The target is a DNA-binding helix-turn-helix protein, or possibly one domain of it.

Target sequence: MTLREWMAREGLSNQDMGQRLGRAANSVSRWRNGTRLPRPSDLVAIARVTGGEVTANDFFHAPRSGSIQPAQVA

Starting antibody Fv, with VH and VL each numbered sequentially: VH: QVQLVQSGAEVKKPGSSVKVSCKASGDSISNLAISWVRQAPGQGLEWMGGIIPRNGRTNYAPKFQDTVTITADKSTNTVYMEMRSLRSEDTAVYYCASDWLLFPPEVSRNPWGQGTLVTVSS VL: QSALTQPASVSGSPGQSITISCTGTSSDVGNYYLISWYQQHPGKAPKLMIFDDSKRPSGVSNRFSGSKSGNTASLTISGLQVEDEADYYCSSYNLITQHTVFGGGTKLTVL

Computed backbone of the complex, before any changes:
């Protein structure tokens, strides 16, 4: 499930999620809205807090203007 | 503290199936990710697949995708691995292990089951 | 799916440092991959020694250290002790696919 969907189900604001992750609320906002991809360490933190319901595949979609492209897998 | 206890050793004929259980204690399996890893006699570790019991999501290594089914029963706090169409090369010790990804990084626990020997012989 | 390459064996004397390598392609080691190291004594289940490339679980000696550079991960054991004699496996967890791949294992002998 996407980070947005997970946070909505849990009733969490960007600030609430940021506190759980040890990250800034602005970073959570950018990840939730798709304007920035999480780094590998951020993906680990998100997977741990969400109990694995939100993983890296939930962030890969069509690139946005000014967005960082997904890392090459091969 | 989390512990994983597996079902006992099994002797099977080629073409049959086996279902190995992995019962957790000390926490709910909904707070874990469980992987299955096998080790043939004298050989290395081979990842078979895993499950996130909270949402039932499974992942399988391509080699096992058609023959292995991993399930979870939250009411008995148990994960199962079923392997079908057994062949003699499937003789191995089968381990369940809690994935460190969902386990707090500061916990020194490395919860692997004790292993289940499955012997496949005619 | 790519294999992780480890040397079949390494050896060292008590008190020395040794390094075990784990080499793969960018599909097995790199940006979206997490490396772990496991110790296995004969007849025992594996024990996690290193996770998240370089972190030690509580209770693991600081003689064990992990690093990752490019497509190669390394486990270094300093102050080698007889009880360190075991099989060592690296593993790579793909954050995108959630698949794990193990290396072929390295037998450490302490002489």
């Amino acid at each position: 499930m996407t980070l947005r969907e997970w946070m909505a189900r849990e009733g969490l604001s960007n600030q609430d999620m940021g506190q759980r992750l040890g990250r800034a609320a602005n970073s959570v906002s950018r990840w939730r809205n798709g304007t920035r991809l999480p780094r590998p360490s951020d993906l680990v933190a998100i997977a741990r807090v969400t109990g694995g319901e939100v993983t890296a595949n939930d962030f890969f979609h069509a690139p946005r203007s000014g967005s960082i492209q997904p890392a090459q897998v091969a | 503290q989390v512990q994983l206890v597996q079902s006992g050793a099994e002797v099977k004929k080629p073409g049959s199936s086996v279902k190995v259980s992995c019962k957790a204690s000390g926490d709910s399996i909904s707070n874990l990710a469980i992987s299955w890893v096998r080790q043939a006699p004298g050989q290395g570790l081979e990842w078979m697949g895993g499950i996130i019991p909270r949402n039932g999501r499974t992942n399988y290594a391509p080699k096992f995708q058609d023959t292995v089914t991993i399930t979870a029963d939250k009411s008995t706090n148990t994960v199962y691995m079923e392997m079908r169409s057994l062949r003699s090369e499937d003789t191995a010790v089968y381990y369940c292990a809690s994935d460190w990804l969902l386990f707090p990084p500061e916990v020194s626990r490395n919860p692997w089951g004790q292993g289940t020997l499955v012997t496949v012989s005619s | 799916q790519s294999a992780l390459t480890q040397p079949a064996s390494v050896s060292g004397s008590p008190g020395q440092s040794i390094t075990i390598s784990c080499t793969g392609t960018s599909s097995d080691v790199g940006n979206y991959y997490l490396i772990s190291w496991y110790q296995q004594h004969p007849g025992k289940a594996p024990k996690l020694m290193i996770f998240d490339d370089s972190k030690r679980p509580s209770g693991v000696s600081n003689r064990f250290s992990g690093s990752k550079s490019g497509n190669t991960a390394s486990l270094t054991i300093s102050g080698l002790q007889v009880e360190d004699e075991a099989d060592y496996y690296c593993s790579s967890y793909n954050l995108i696919t959630q698949h794990t791949v193990f290396g072929g294992g390295t037998k450490l002998t302490v002489l």

Every structure and binding outcome here is a computed prediction, with no measured affinity behind it.

## Candidate 1: VH L102Q and VL D52V

With VH L102Q and VL D52V, the predicted effect is strongly negative. In the starting design, VH L102 in CDR-H3 rests against target G51 and G52, while VL D52 in CDR-L2 forms a salt bridge with target R48. The mutant cannot be placed reliably on the target. Valine cannot pair with arginine's charge, a plausible cost, but the two mutations are not tested separately. The starting design remains the current lead.

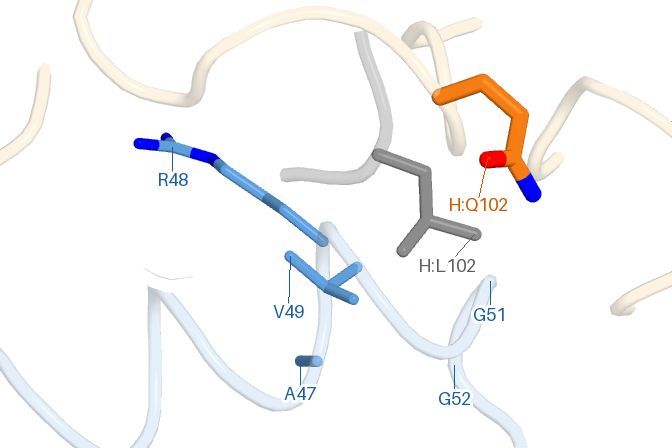
VH L102Q laid onto the earlier pose near target A47, R48, V49, G51 and G52, with the old side chain gray, the new one orange and the target blue. Dashes in these pictures mark polar contacts in a single prediction; only those that persist from model to model count as bonds in the text.

## Candidate 2: VL Y33F

VL Y33F leaves predicted binding about the same. This CDR-L1 tyrosine only grazes target V73, and phenylalanine makes no lasting contact. Elsewhere, VH P105 loses its packing against target R48. The tyrosine hydroxyl seems dispensable, and the current lead stands.

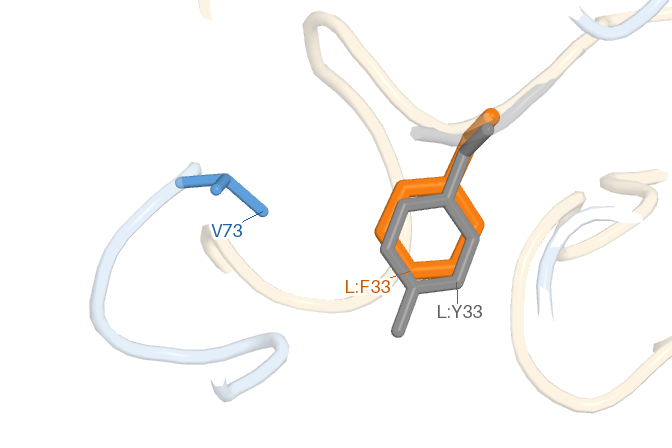
VL Y33F, shown with target V73.

## Candidate 3: VH L101D, VL S26W and VL F51E

VH L101D, VL S26W and VL F51E together are predicted to diminish binding sharply. VH L101 in CDR-H3 lies against target V44 and makes a backbone hydrogen bond to target R48. VL S26 in CDR-L1 has no stable contact, and framework residue VL F51 brushes that same arginine.

No dependable pose emerges. Aspartate is a poor partner for valine's nonpolar surface, and a charge in place of a framework aromatic could disturb the antibody itself. Either might contribute, and all three mutations are dropped.

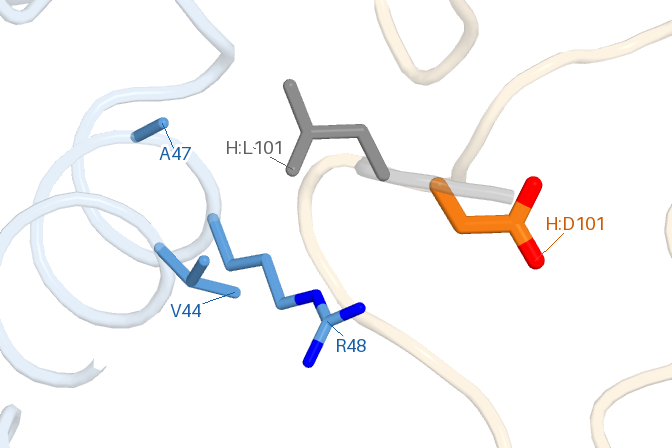
VH L101D laid onto the earlier pose, near target V44, A47 and R48.

## Candidate 4: VL Y32M and VL L34P

The modelled interaction gets weaker with VL Y32M and VL L34P. Both sit in CDR-L1 and cover a hydrophobic stretch of target helix: VL Y32 meets P40 and L43, and VL L34 meets V44. The mutant's placement is uncertain. Methionine lacks the flat ring and proline constrains the backbone, so the loop may fit this surface less well. The current lead is unchanged.

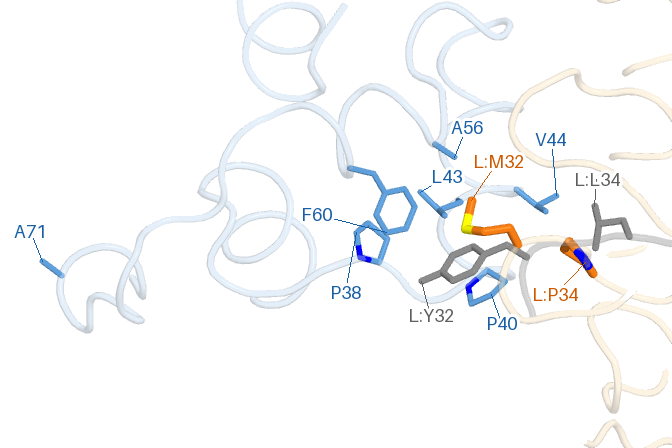
VL Y32M and VL L34P, with target P38, P40, L43, V44, A56, F60 and A71.

## Candidate 5: VH L101V, VL Y33T and VL D52W

For VH L101V, VL Y33T and VL D52W, the predicted effect is negative. The combination shortens the leucine against target V44, replaces the tyrosine skimming target V73, and removes the acidic partner of target R48. No trustworthy pose results. This is another setback without VL D52, which suggests that its salt bridge matters, though other mutations accompany it both times. Nothing is carried forward.

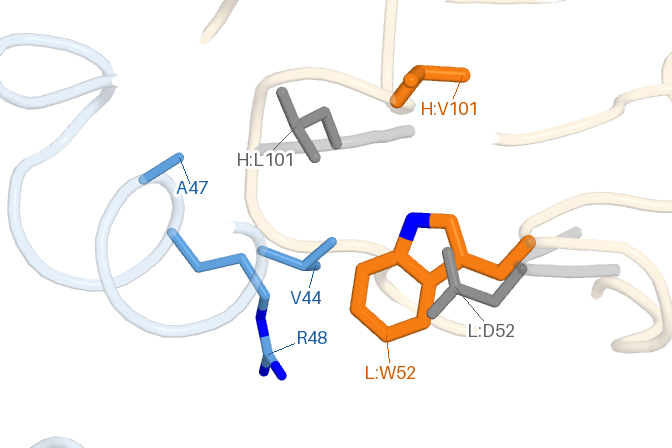
VL D52W and VH L101V beside target V44, A47 and R48.

## Candidate 6: VH L101A, VL S26G and VL L34Q

Combining VH L101A, VL S26G and VL L34Q makes the modelled interaction much weaker. VL S26 has no regular contact to lose, but both leucines lean on target V44. The new arrangement is unresolved. Shrinking one leucine and making the other polar probably leaves that valine poorly covered, although their shares of the loss are unknown. The current lead stays.

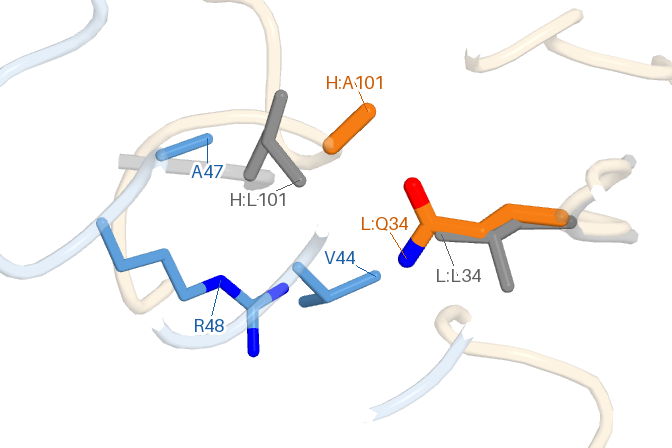
VH L101A and VL L34Q around target V44, A47 and R48.

## Candidate 7: VH I52P and VH L101P

VH I52P with VH L101P has a roughly neutral predicted effect. In CDR-H2, proline gives up the isoleucine's contact with target G52. VH P101 keeps the backbone hydrogen bond to target R48 but leaves target V44.

The pose shifts, and CDR-H3 finds other contacts. VH L102 trades its packing on the target glycines for a backbone hydrogen bond to R48, VH F103 reaches target G51, and VH P104 replaces VH P105 against the arginine. This rearrangement may offset the losses, so leucine at VH 101 is not indispensable. Neither mutation is kept.

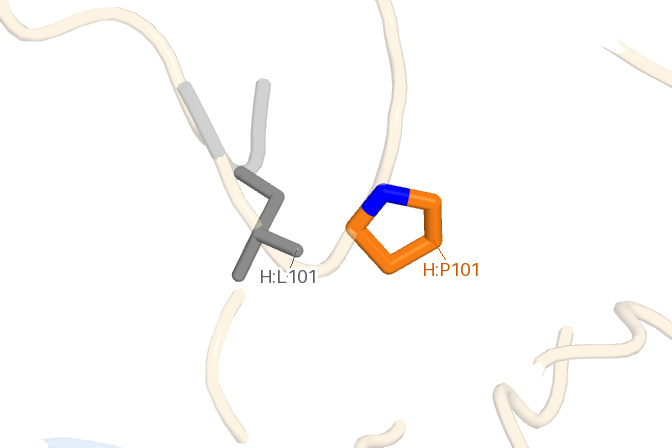
VH L101P, with the old binder laid onto the new pose and no target residue close enough to draw.

## Candidate 8: VL I96Q

VL I96Q is predicted to diminish binding. The CDR-L3 isoleucine sits against target F60 and makes a backbone hydrogen bond to target N57. With glutamine, the complex has no convincing pose. Glutamine offers the same backbone groups, so the likelier problem is a polar amide facing a hydrophobic ring. The current lead keeps isoleucine.

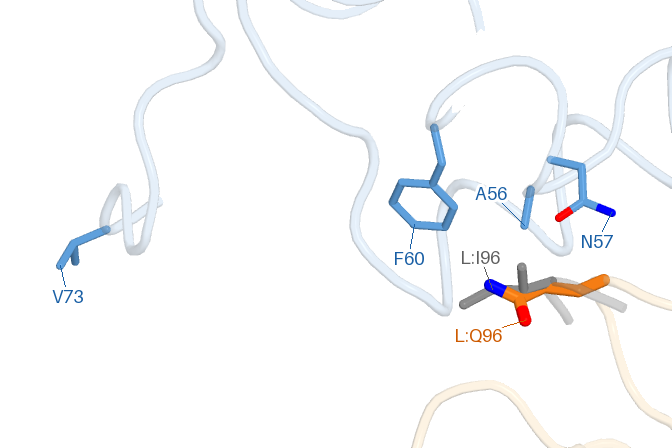
VL I96Q near target A56, N57, F60 and V73.

## Candidate 9: VL N31D

Predicted binding hardly changes with VL N31D. In this CDR-L1 position, asparagine and aspartate both just skim target P40, which offers no charge to pair with. VH L102 loses touch with target G52, and VL I96 loses its hydrogen bond to target N57, apparently at little cost. The mutation is set aside.

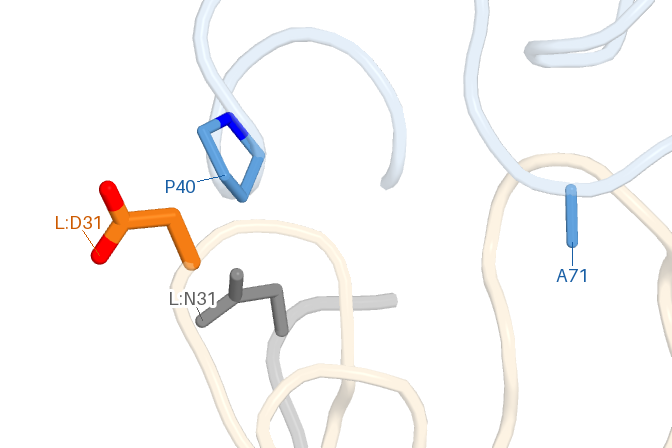
VL N31D with target P40 and A71.

## Candidate 10: VH I52N

VH I52N is predicted to boost binding. Where isoleucine rests against target G52, asparagine forms a hydrogen bond to the backbone of target G51. Glycines leave their backbone accessible, so a small polar side chain plausibly suits this loop better than a hydrophobic one. The gain comes even though VH R54 loses contact with target E53, and VH L102 with target G52. This candidate becomes the current lead.

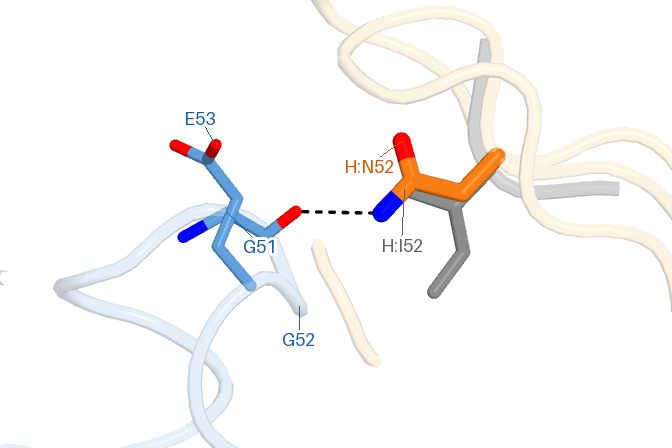
VH I52N beside target G51, G52 and E53.

## Candidate 11: VH N55T and VL I96F

The modelled interaction gets stronger with VH N55T and VL I96F. In CDR-H2, asparagine only brushes target G52 and E53, whereas threonine settles against E53, and VH R54 returns to that glutamate too. VL F96 retains the contact with target F60, adds target A56 and restores the backbone hydrogen bond to target N57.

VL Q98 loosens from target T55, and a potentially repulsive approach between VL K55 and target R48 disappears. Closer packing at either mutated site could explain the gain. Both mutations enter the current lead.

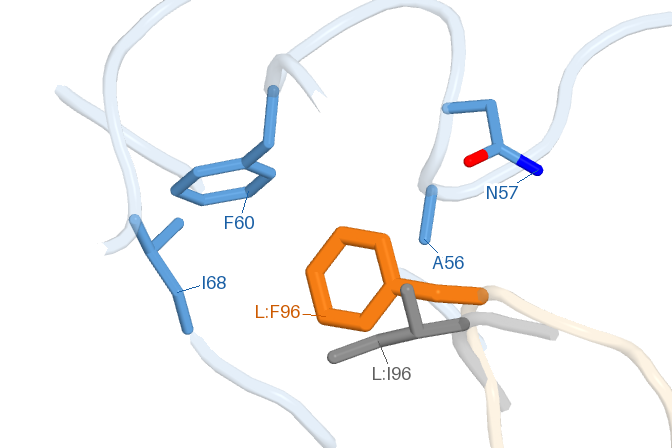
VL I96F with target A56, N57, F60 and I68.

## Candidate 12: VH S28T, VH L102S and VL Q98E

For VH S28T, VH L102S and VL Q98E, the predicted effect is positive. VH 28 in CDR-H1 makes no steady contact either way, and VL 98 in CDR-L3 still only grazes target T55 and N57. Serine at VH 102 gives up the leucine's contact with target G51.

The gains appear at neighboring residues. VH W100 moves from target R48 onto V44 and A47, while VH L101 exchanges its backbone hydrogen bond to R48 for packing. VL L95 leaves target P40. A smaller residue at VH 102 may let CDR-H3 seat tryptophan on a more hydrophobic surface, but no mutation is isolated. All three are carried forward.

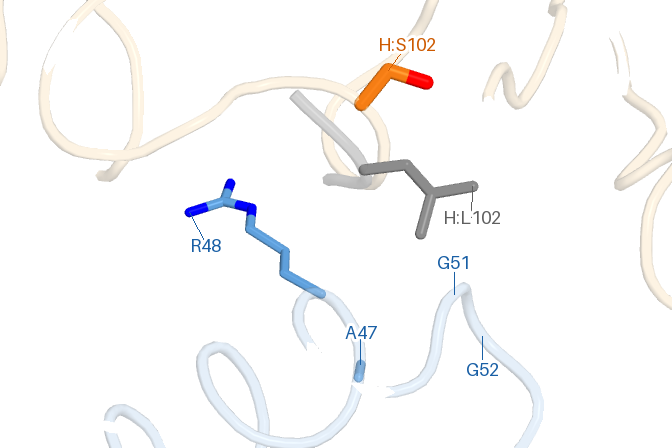
VH L102S near target A47, R48, G51 and G52.

## Candidate 13: VL E98L

VL E98L makes the modelled interaction weaker. Leucine loses the glutamate's light contact with target T55 and N57, and the pose shifts, with VL F96 now pressing against N57. Such marginal contacts do not fully explain the result, though a polar residue, whether glutamine or glutamate, may better suit these polar neighbors. The current lead retains glutamate.

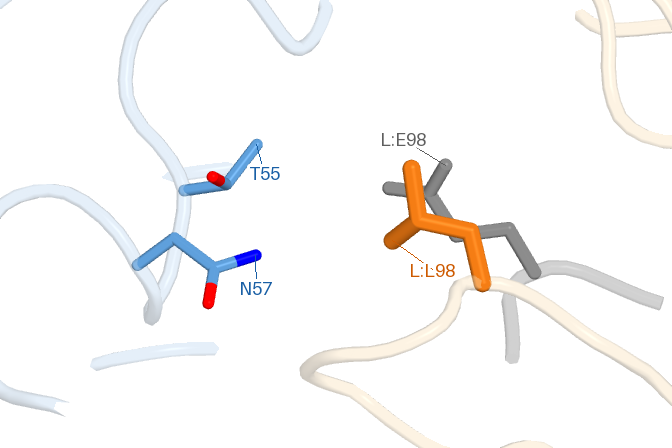
VL E98L with target T55 and N57.

## Candidate 14: VL F96I

The reversion VL F96I leaves predicted binding essentially level. In the current lead, phenylalanine touches target A56, F60 and I68. Isoleucine keeps only F60 and the backbone hydrogen bond to target N57, while VL Y32 also reaches F60. Either hydrophobic residue seems adequate here, which cautions against crediting phenylalanine alone for candidate 11. Phenylalanine stays.

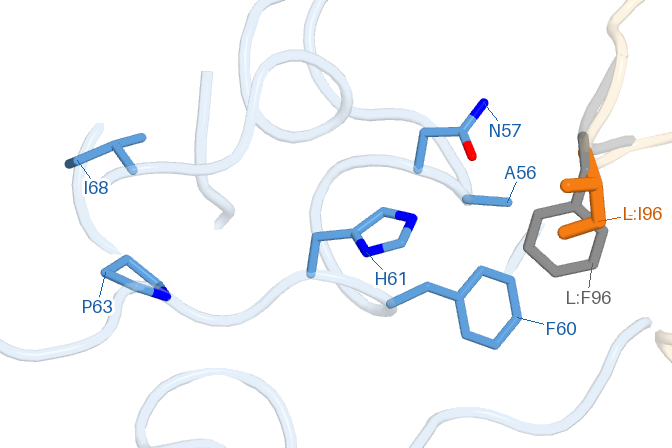
VL F96I among target A56, N57, F60, H61, P63 and I68.

## Candidate 15: VH N31K

With VH N31K, the predicted effect is about neutral. Neither residue at this CDR-H1 position holds a contact with the target. VH R54 gains a salt bridge with target E53, and VL K55, which has drifted back near target R48, moves away again. These favorable-looking changes bring no clear benefit, and the mutation is not adopted.

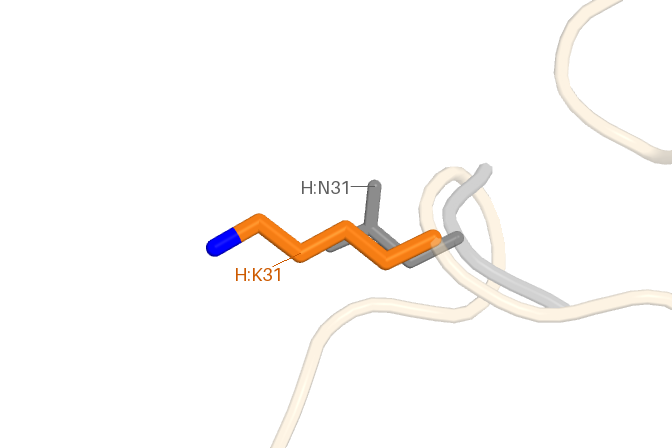
VH N31K, with no target residue close enough to draw.

## Candidate 16: VH A33G and VL Y33Q

VH A33G and VL Y33Q are together predicted to boost binding. Neither position, in CDR-H1 and CDR-L1 respectively, has a lasting target contact before or after. VH L101 gains packing against target G51, and VL K55 withdraws from target R48, though that withdrawal brings no gain in candidate 15. The effect may be indirect, through loop shape, but the contacts leave it largely unexplained. Both mutations are kept.

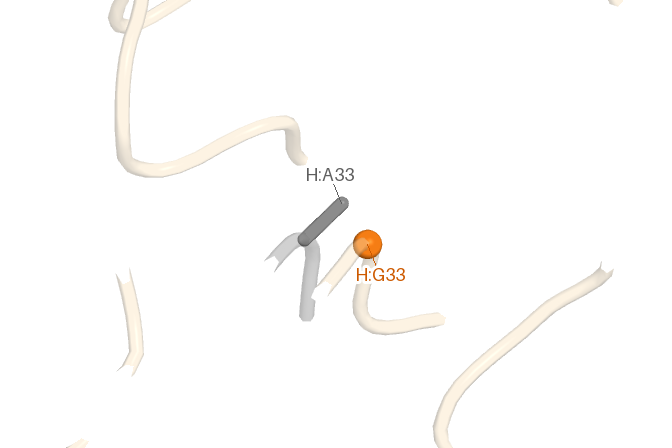
VH A33G, with no target residue near enough to be shown.

## What this target wants

Candidate 16 is the best design overall, with a confidently modelled interface and predicted binding far stronger than the start. It carries VH S28T, A33G, I52N, N55T and L102S, and VL Y33Q, I96F and Q98E.

Final sequence: VH: QVQLVQSGAEVKKPGSSVKVSCKASGDTISNLGISWVRQAPGQGLEWMGGINPRTGRTNYAPKFQDTVTITADKSTNTVYMEMRSLRSEDTAVYYCASDWLSFPPEVSRNPWGQGTLVTVSS VL: QSALTQPASVSGSPGQSITISCTGTSSDVGNYQLISWYQQHPGKAPKLMIFDDSKRPSGVSNRFSGSKSGNTASLTISGLQVEDEADYYCSSYNLFTEHTVFGGGTKLTVL

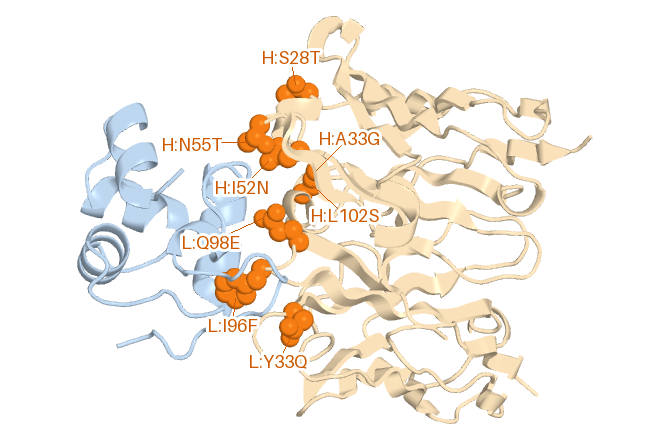
The whole final complex, with the target pale blue, the binder pale orange and side chains that differ from the start as orange spheres.

The predictions favor hydrophobic cover for the target helix. VL Y32 lies over target P40 and L43, also reaching P70, while VL L34, VL L95 and VH W100 gather around target V44. VH W100 and VH L101 both meet target A47, and the leucine extends to G51 and G52. Beside target F60, VL 96 does well as phenylalanine or isoleucine, with its backbone bonded to target N57.

Polar features call for matching partners. The best-supported gain is asparagine at VH 52, hydrogen-bonded to the target G51 backbone. Target R48 pairs with acidic VL D52 and the backbone of VH W100, while VH R54 and VH T55 lie against target E53.

The predictions disfavor glutamine at VL 96 and leucine at VL 98. With less certainty, because these mutations come in combinations, they also argue against removing the charge of VL D52 or stripping hydrophobic cover from target P40, L43 and V44.